Client: The target is a bacterial 3-dehydroquinate dehydratase: MKILVINGPNLNMLGKREPHIYGNATLDDLISFIKDTFRENFEIEFFQSNHEGEIIDKLHEASDIFDGVVINPGAFSHYSYAIYDAIKSININCVEVHISNIHQRQEEFRKKSVTAGACIGQISGFGFYGYILAINALVNSI
The starting antibody Fv is: VH: EVQLVESGGGLVQPGGSLRLSCAASGFDSSDYNMSWVRQAPGKGPEWVANIMTDGNNKHYVDSVKGRFTISRDNAKNSLYLQMNSLRAEDTAVYYCARIEFYFQYLDYWGQGTLVTVSS VL: DIQMTQSPSSLSASVGDRVTVTCRASEFVYNFLNWYQQKPGKAPKVLIYAAKRLQSGVPSRFSGSGSGTDFTLTISSLQPEDFATYYCQQMNLHRFTFGQGTKLEIK

A model of the two together, with the target as the first chain:
């Protein structure tokens, strides 16, 4: 079994910007946490991009290579119908993840996800454990 | 410089009520989920309640459901525990604690406030 | 709720000894497991989170292992400041439970 984990815009800056809000854990800390959790069971590939088109291209490639996708679209979750369409176009299951609970944010537009409707589910507000839960959901969903 | 200071503990008779307060400083408590944890004399910690950043999502240990209410006032950087219908088994030191953002362990604890329930 | 059972409930050891404390969950908890140290008169302090990740400032002689239901805290060479009570704690969708503790005493 082979899983793709996609992290969208600005997730490369974890631990580097606003550590009083997000703490000092980095993207590398997330990757090592996921790898350490699942290393014996299956292969996990990681991809991060700040570019909508690169995420779309990666999703298109994924349907021939991977059995499932975990995606944190970052800010694109709030407005990218292009990523929504890309997820709908592939024949493998996707689970959307957010580190914080986006529905508790102050700004109305940051509470909404247009991309979640293309996924089999959304996991929001469980920190890095949300990625663990999402991968388990994919493994057990079929 | 993160500090959590509990207050409002004391001696109360069974069936009585107390309201605990927790004053946070050195961080904006509105960014963090928060917790109450208690520890009876000679016992290990027991989780009591969690409250999410929006103030509306709350979780309680079964033994306090319907009797205790967790709340927060983000403008005052404060957390509260309203305890009603108190019982002898509620006697404990009550700690306020912060839930770490990524891995959600209890990263800062106050010094606690003692609640004694006896007749 | 998920019950956490620690073993042993107490142990005596000498400075320099290697000690092991175990924790068993009544249900599968993945690696959503933390370890805390508590000294008399003080609040608990986190040592290890996510089963095996060390909190910043915690000495490397502490290590955690396990996943699922069985977890272990190991101290490779005891120091005088390590005599305390140790608690495991699981997290499950914003509900926490602690083990009953393991008291580590100086011999």
């Amino acid at each position: 079994m082979k899983i793709l984990v996609i992290n969208g815009p600005n997730l490369n800056m974890l631990g580097k910007r606003e550590p009083h809000i997000y703490g000092n854990a980095t993207l590398d800390d997330l990757i090592s946490f996921i790898k350490d959790t699942f290393r014996e069971n299956f292969e996990i590939e990681f991809f991060q991009s700040n570019h909508e088109g690169e995420i779309i291209d990666k999703l298109h490639e994924a349907s021939d290579i991977f059995d499932g996708v975990v995606i944190n679209p970052g800010a694109f979750s709030h407005y990218s119908y292009a990523i929504y369409d890309a997820i709908k176009s592939i024949n493998i299951n996707c689970v959307e993840v957010h580190i914080s609970n986006i529905h508790q944010r102050q700004e109305e537009f940051r509470k909404k996800s247009v991309t979640a409707g293309a996924c089999i589910g959304q996991i929001s507000g469980f920190g890095f454990y949300g990625y663990i839960l999402a991968i388990n959901a994919l493994v057990n969903s079929i | 410089e993160v500090q959590l200071v509990e207050s409002g503990g004391g001696l109360v008779q069974p069936g009585g009520s107390l309201r605990l307060s927790c004053a946070a400083s050195g961080f904006d408590s509105s960014d963090y989920n928060m917790s109450w944890v208690r520890q009876a004399p000679g016992k290990g910690p027991e989780w009591v309640a969690n409250i999410m950043t929006d103030g509306n999502n709350k979780h309680y240990v079964d033994s306090v459901k319907g009797r205790f209410t967790i709340s927060r006032d983000n403008a005052k950087n404060s957390l509260y525990l309203q305890m009603n219908s108190l019982r002898a088994e509620d006697t404990a030191v009550y700690y306020c604690a912060r839930i770490e953002f990524y891995f959600q362990y209890l990263d800062y604890w106050g010094q606690g406030t003692l609640v004694t329930v006896s007749s | 709720d998920i019950q956490m059972t620690q073993s042993p409930s107490s142990l005596s050891a000498s400075v320099g000894d290697r000690v092991t404390v175990t924790c068993r969950a009544s249900e599968f908890v993945y690696n959503f497991l933390n370890w805390y140290q508590q000294k008399p008169g003080k609040a608990p302090k986190v040592l290890i989170y996510a089963a095996k990740r060390l909190q910043s400032g915690v000495p490397s002689r502490f290590s955690g292992s396990g996943s699922g239901t069985d977890f272990t805290l190991t101290i490779s060479s005891l120091q005088p400041e390590d005599f305390a009570t140790y608690y495991c704690q699981q997290m499950n969708l914003h509900r926490f439970t602690f083990g009953q503790g393991t008291k580590l005493e100086i011999k």
How does it sit?

Consultant: All structures and outcomes here come from computer models, not measurements. Numbering is sequential along each chain; residues without VH or VL are the target's. VH Phe101, Tyr102 and Phe103, in CDR-H3, lie against Tyr22, Ile99, Phe128 and Tyr129. The VL loops cover helical residues including Phe33, Ile132 and Asn136.

Client: Take VH D31Y and Y102Q with VL F32A. VH Asp31 grazes Ile21, VH Tyr102 lies against Leu14, Tyr22 and Phe128, and VL Phe32 meets Tyr129, Ile132 and Leu133. Stronger or weaker binding?

Consultant: Predicted stronger, so this becomes the baseline. VH Tyr31 packs against Ile21 and Tyr22, while VH Gln102 hydrogen-bonds to the backbone of Tyr22, Asn24 and Ala25. An amide plausibly suits that exposed backbone, though no swap is isolated. VL Ala32 keeps only Tyr129.

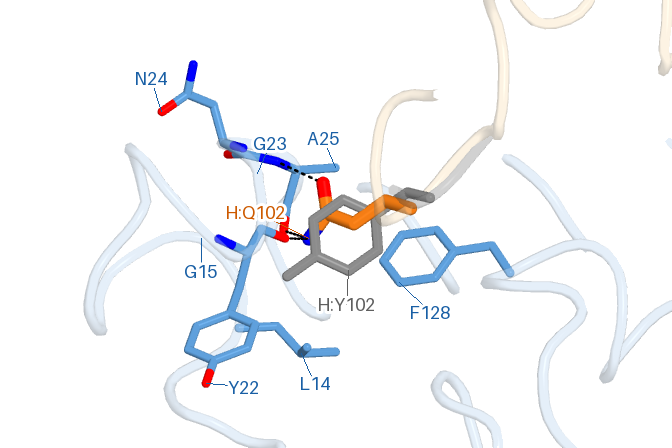
VH Y102Q near Tyr22, Asn24 and Ala25, with the old side chain gray, the new orange and target residues blue. Dashes in these pictures mark polar contacts in a single prediction; a bond that most other predictions lack is treated as absent in the text.

Client: Next, VH F101E with VL Y30R, A32R and A50Y. VH Phe101 touches Tyr22, Ile99 and Ser100; the VL residues touch Ile132, Tyr129 and Phe33, respectively. Which way does binding move?

Consultant: Sharply downward, in the prediction, with no reliable placement of the antibody. Three new charges at largely nonpolar contacts may be responsible.

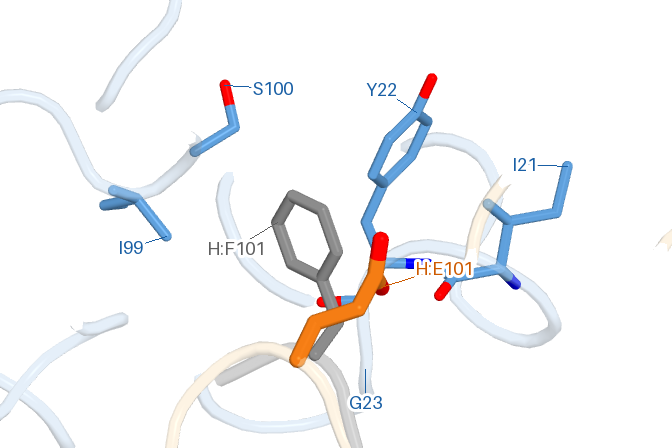
VH F101E overlaid on the earlier pose, near Tyr22, Ile99 and Ser100.

Client: VH Met52 only brushes Gln104. Is M52G bad news?

Consultant: No, predicted binding improves, and the swap is kept. Glycine adds no contact itself, but VH Thr53 gains a backbone hydrogen bond to Gln104, perhaps because the loop can settle more freely.

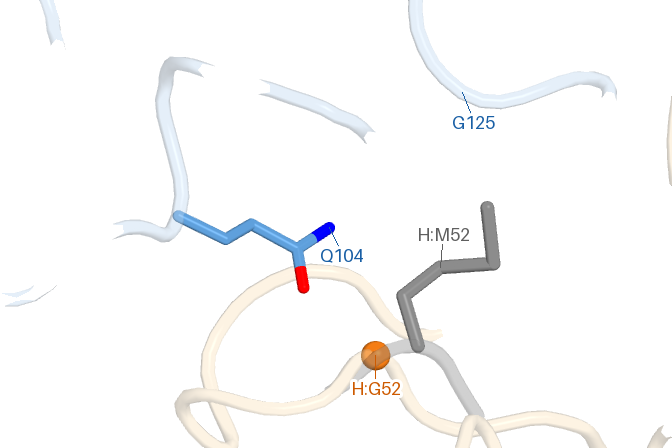
VH M52G near Gln104 and Gly125.

Client: Consider VH Y31H and F103Y with VL N31T and R53H. VH Tyr31 covers Ile21 and Tyr22, VH Phe103 sits among Ala25, Phe33, Phe128 and Tyr129, and the VL pair hydrogen-bond to Thr37 and Asp29. Does binding strengthen or weaken?

Consultant: It is predicted to weaken. VH Tyr103 keeps the same neighbors, but VH His31 loses Tyr22 and both those hydrogen bonds disappear. The cost may be shared.

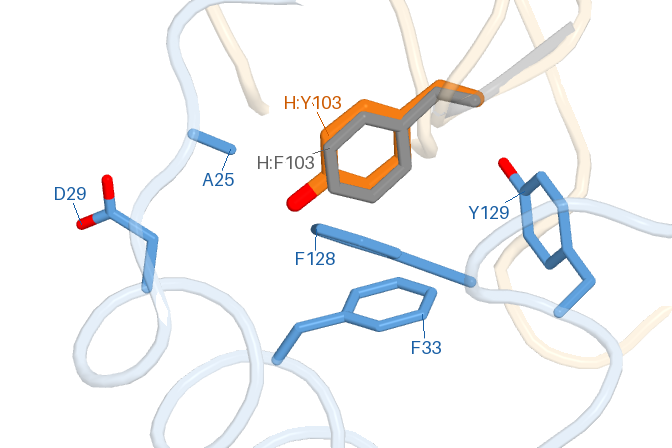
VH F103Y among Ala25, Phe33, Phe128 and Tyr129.

Client: Now VH N56I, F101Y, Q102Y and Q104D. VH Asn56 has no stable contact, VH Phe101 and Gln102 flank Tyr22, and VH Gln104 touches Phe126 and bonds to Gly125's backbone. Which direction?

Consultant: Far downward, by prediction. VH Tyr101 preserves its packing, but VH Tyr102 gives up the Asn24 and Ala25 bonds, and VH Asp104 loses the Gly125 bond. Those losses are likely contributors.

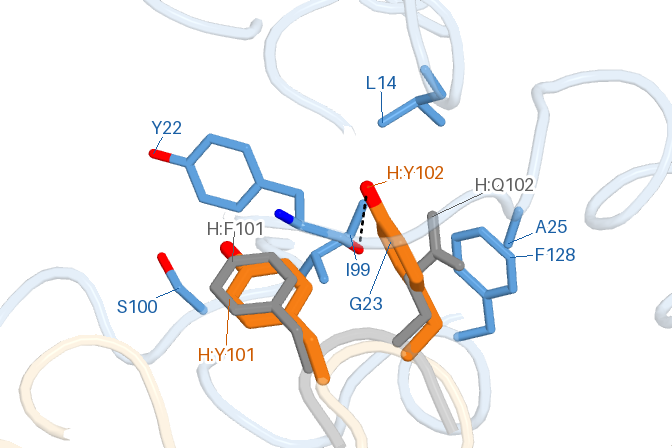
VH Q102Y and F101Y near Tyr22, Ala25, Ile99 and Phe128.

Client: What about VH N57G, F101Y and Q104L with VL M91N? VH Asn57 skims Asn101 and Gln104, VH Phe101 and Gln104 sit as before, and VL Met91 rests on Tyr129. Bad news?

Consultant: Good news in the model, and all four enter the baseline. VH Leu104 lies against Phe126, a reasonable nonpolar match, and VH Asp54 gains a hydrogen bond to Gln104. VH Tyr101 packs as before, while VL Asn91 hardly reaches Tyr129. No single swap can take the credit.

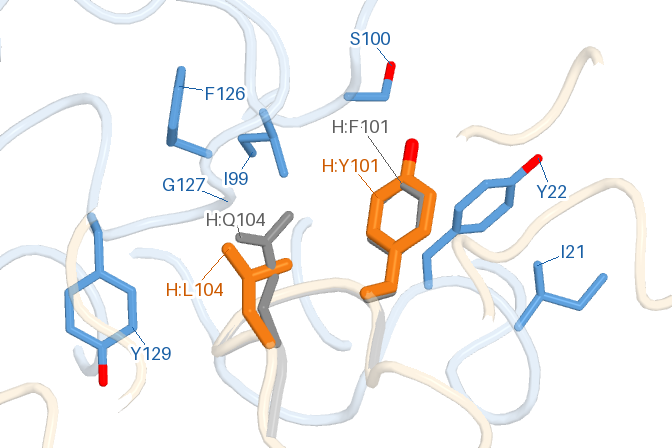
VH F101Y and Q104L near Tyr22, Ile99 and Phe126.

Client: VH Glu100 just grazes Gly23. Does E100Q strengthen or weaken binding?

Consultant: Neither; predicted binding is about level, so the baseline stays. Glutamine is equally peripheral, suggesting the charge matters little, although VL Arg53 gains a salt bridge to Asp36.

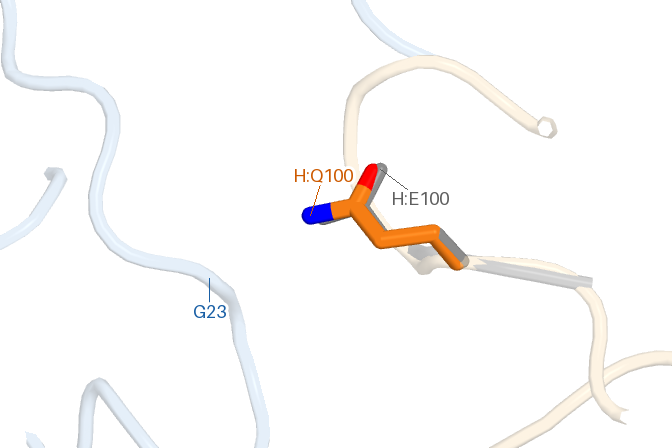
VH E100Q beside Gly23.

Client: Then VH G52E and D54N with VL A32S. VH Gly52 is near Gln104, VH Asp54 bonds to it, and VL Ala32 touches Tyr129. Up or down?

Consultant: Down, the model predicts. Both new VH residues hydrogen-bond to Gln104 and VL Ser32 retains Tyr129, but VL His94 loses its bond to Gly125's backbone. The contacts offer no clear explanation.

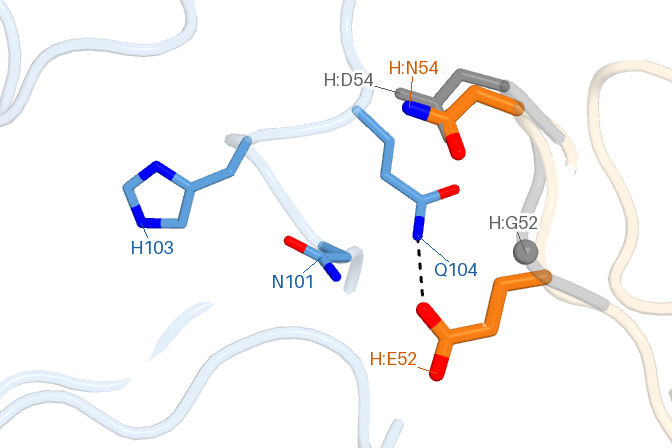
VH D54N and G52E near Asn101, His103 and Gln104.

Client: VL Tyr30 packs against Thr37, Ile132 and Asn136, and hydrogen-bonds to the last. Is Y30R alone bad news?

Consultant: Yes, predicted binding is far worse, with no dependable pose. A flexible, charged side chain probably cannot replace the ring against these helices. This swap could also account for the earlier collapse that included it.

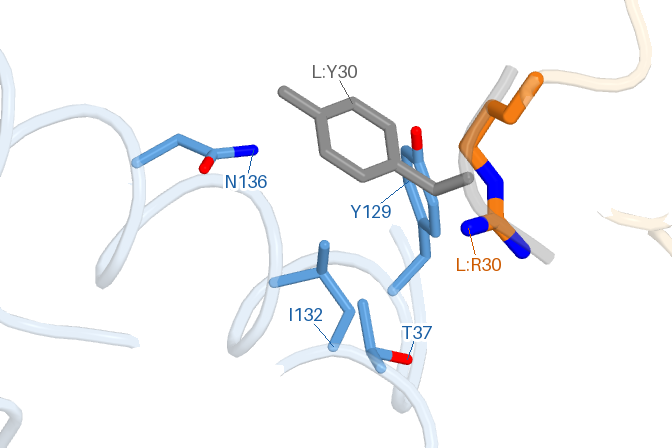
VL Y30R near Thr37, Ile132 and Asn136.

Client: And VL Y30F, replacing that same tyrosine: stronger or weaker?

Consultant: About the same in the prediction, and it is not adopted. Phenylalanine keeps all three packing partners without the hydrogen bond, implying that the ring matters more than the hydroxyl.

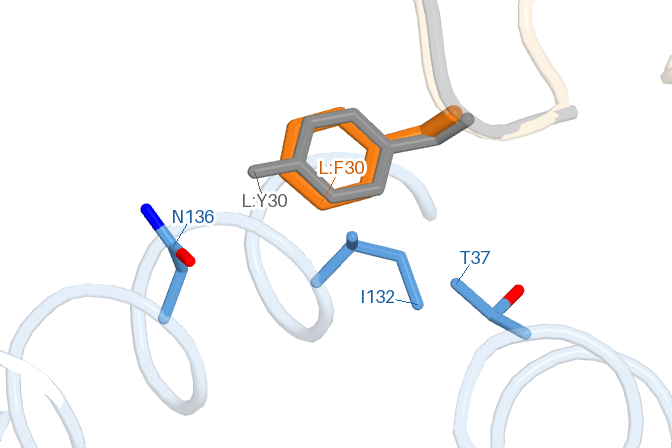
VL Y30F near Thr37, Ile132 and Asn136.

Client: Take VH E100D, Q102Y and L104I with VL V29I. VH Glu100 grazes Gly23, VH Gln102 bonds to the Tyr22 loop, VH Leu104 meets Phe126, and VL Val29 has no lasting contact. Which direction?

Consultant: Predicted binding falls. VH Ile104 keeps Phe126, and VH Asp100 and VL Ile29 make no stable contact. VH Tyr102 reaches Leu14 and Ile99 but forfeits three backbone bonds, probably a poor trade.

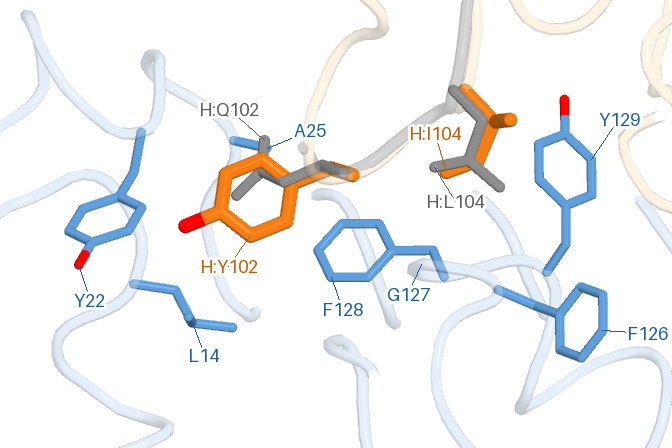
VH Q102Y and L104I near Tyr22, Ala25, Phe126 and Phe128.

Client: Next, VH L104V with VL N31D and H94N. VH Leu104 and VL His94 touch Phe126; VL Asn31 bonds to Thr37, and VL His94 to Gly125. Bad news?

Consultant: Neither good nor bad for predicted binding, so the baseline holds. Both VL replacements preserve those hydrogen bonds, which may explain the tolerance, while VH Val104 only brushes Phe126.

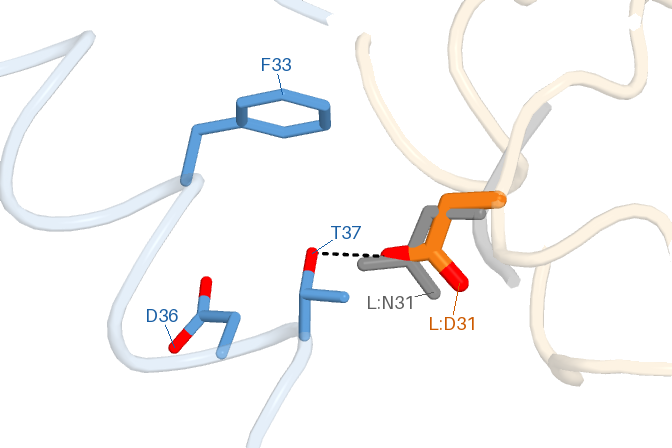
VL N31D near Phe33, Asp36 and Thr37.

Client: VL Lys52 forms a salt bridge with Asp36. Does K52V strengthen or weaken binding?

Consultant: Neither is predicted, and lysine stays. Valine makes no lasting contact, so the bridge seems dispensable, as solvent-exposed ones often are.

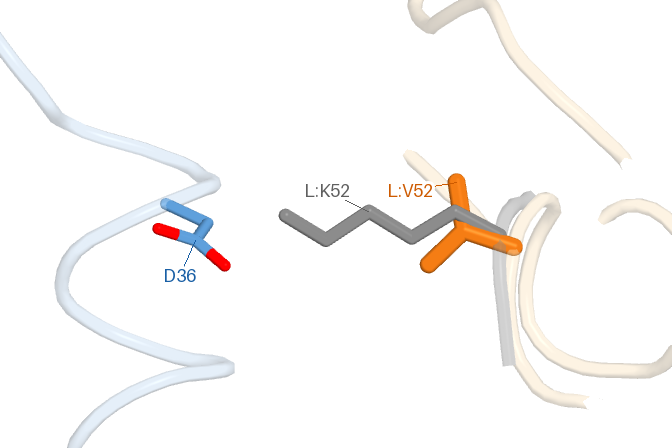
VL K52V beside Asp36.

Client: Now VH Y31H, G52A and G57N with VL A50E. VH Tyr31 covers Ile21 and Tyr22, both glycines lie near Gln104, and VL Ala50 touches Phe33. Up or down?

Consultant: Steeply down by prediction, with no trustworthy pose to inspect. A carboxylate against Phe33 could be costly, but any of the four might contribute.

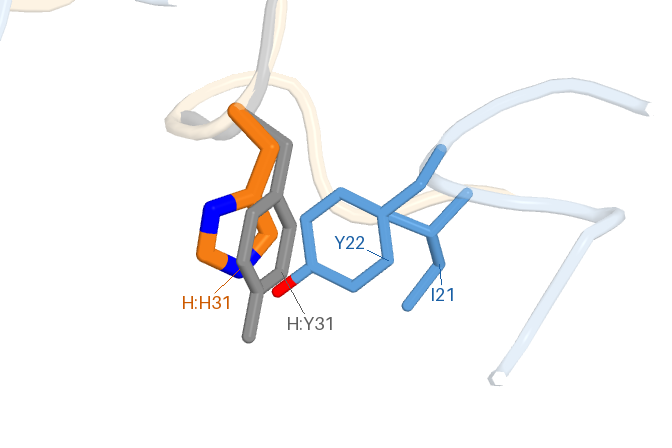
VH Y31H overlaid on the earlier pose, near Ile21 and Tyr22.

Client: Consider VH Y31K and G57R with VL R53L. The VH positions sit as just described; VL Arg53 pairs with Asp29 and leans on Phe33. Bad news?

Consultant: Yes, a large predicted loss. VH Lys31 misses Tyr22, VH Arg57 scarcely engages, and VL Leu53 lets go of both partners. Losing the ring and the arginine together plausibly loosens two parts of the interface.

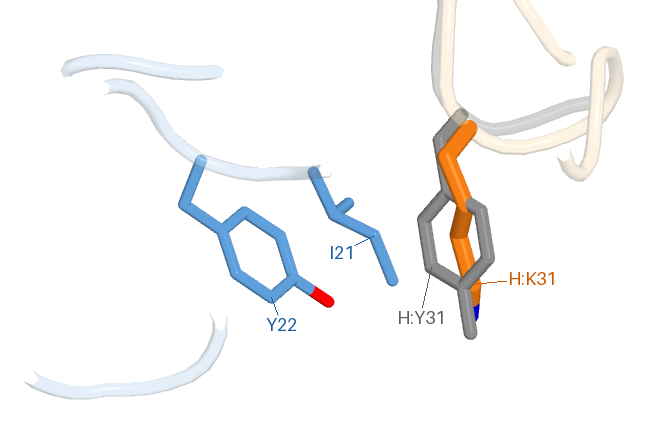
VH Y31K near Ile21 and Tyr22.

Client: Take VH G52M, Y101F, Q102Y and L104Q. The current residues lie by Gln104, Ile99, the Tyr22 loop and Phe126, respectively. Stronger or weaker?

Consultant: Predicted much weaker. VH Phe101 and Gln104 keep their packing, but VH Tyr102 again drops three backbone bonds, and VH Thr53 loses the bond it gained with VH Gly52. Both losses probably count.

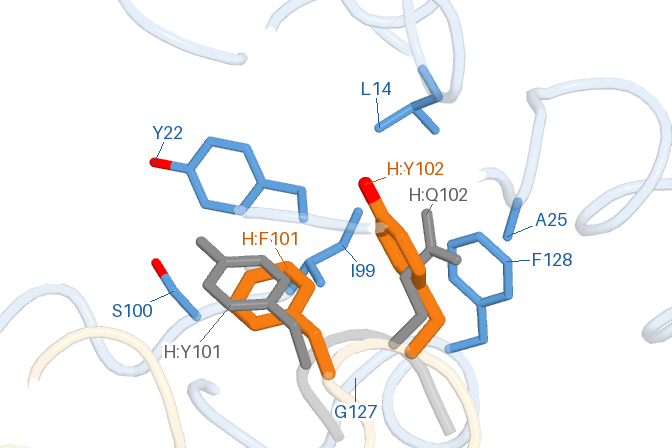
VH Q102Y and Y101F near Tyr22, Ala25, Ile99 and Phe128.

Client: Which design comes out best?

Consultant: The baseline carrying VH D31Y, M52G, N57G, F101Y, Y102Q and Q104L with VL F32A and M91N. Its interface is confidently modelled, and its predicted binding is far better than the start's: VH: EVQLVESGGGLVQPGGSLRLSCAASGFDSSYYNMSWVRQAPGKGPEWVANIGTDGNGKHYVDSVKGRFTISRDNAKNSLYLQMNSLRAEDTAVYYCARIEYQFLYLDYWGQGTLVTVSS VL: DIQMTQSPSSLSASVGDRVTVTCRASEFVYNALNWYQQKPGKAPKVLIYAAKRLQSGVPSRFSGSGSGTDFTLTISSLQPEDFATYYCQQNNLHRFTFGQGTKLEIK

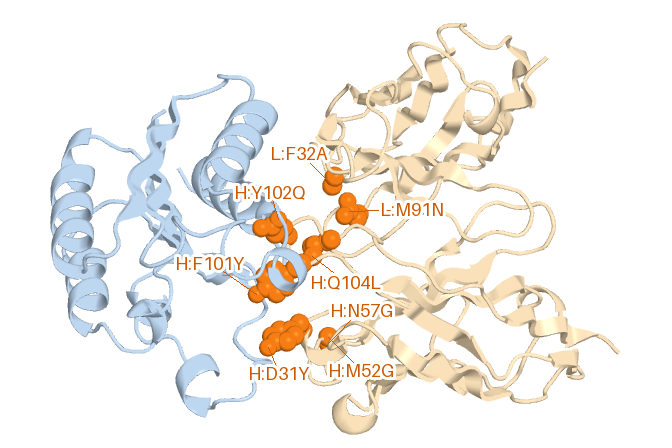
The final complex, with the target pale blue, the binder pale orange and changed side chains as orange spheres.

Client: So what does this target want?

Consultant: The predictions favor an aromatic ring at VL 30 against Ile132, and glycine over methionine at VH 52; single swaps support both. Grouped swaps suggest glutamine at VH 102 for the Tyr22 to Ala25 backbone, tyrosine at VH 31 over Ile21 and Tyr22, and arginine at VL 53 for Asp29. The best design also has rings at VH 101 and 103, a nonpolar VH 104 against Phe126, and hydrogen-bonding side chains at VL 31 and 94.

The predictions argue against arginine at VL 30 and, less directly, against tyrosine at VH 102 or charges facing Phe33 from VL 50 and Ile99 from VH 101. The charges at VH 100 and VL 52 appear optional.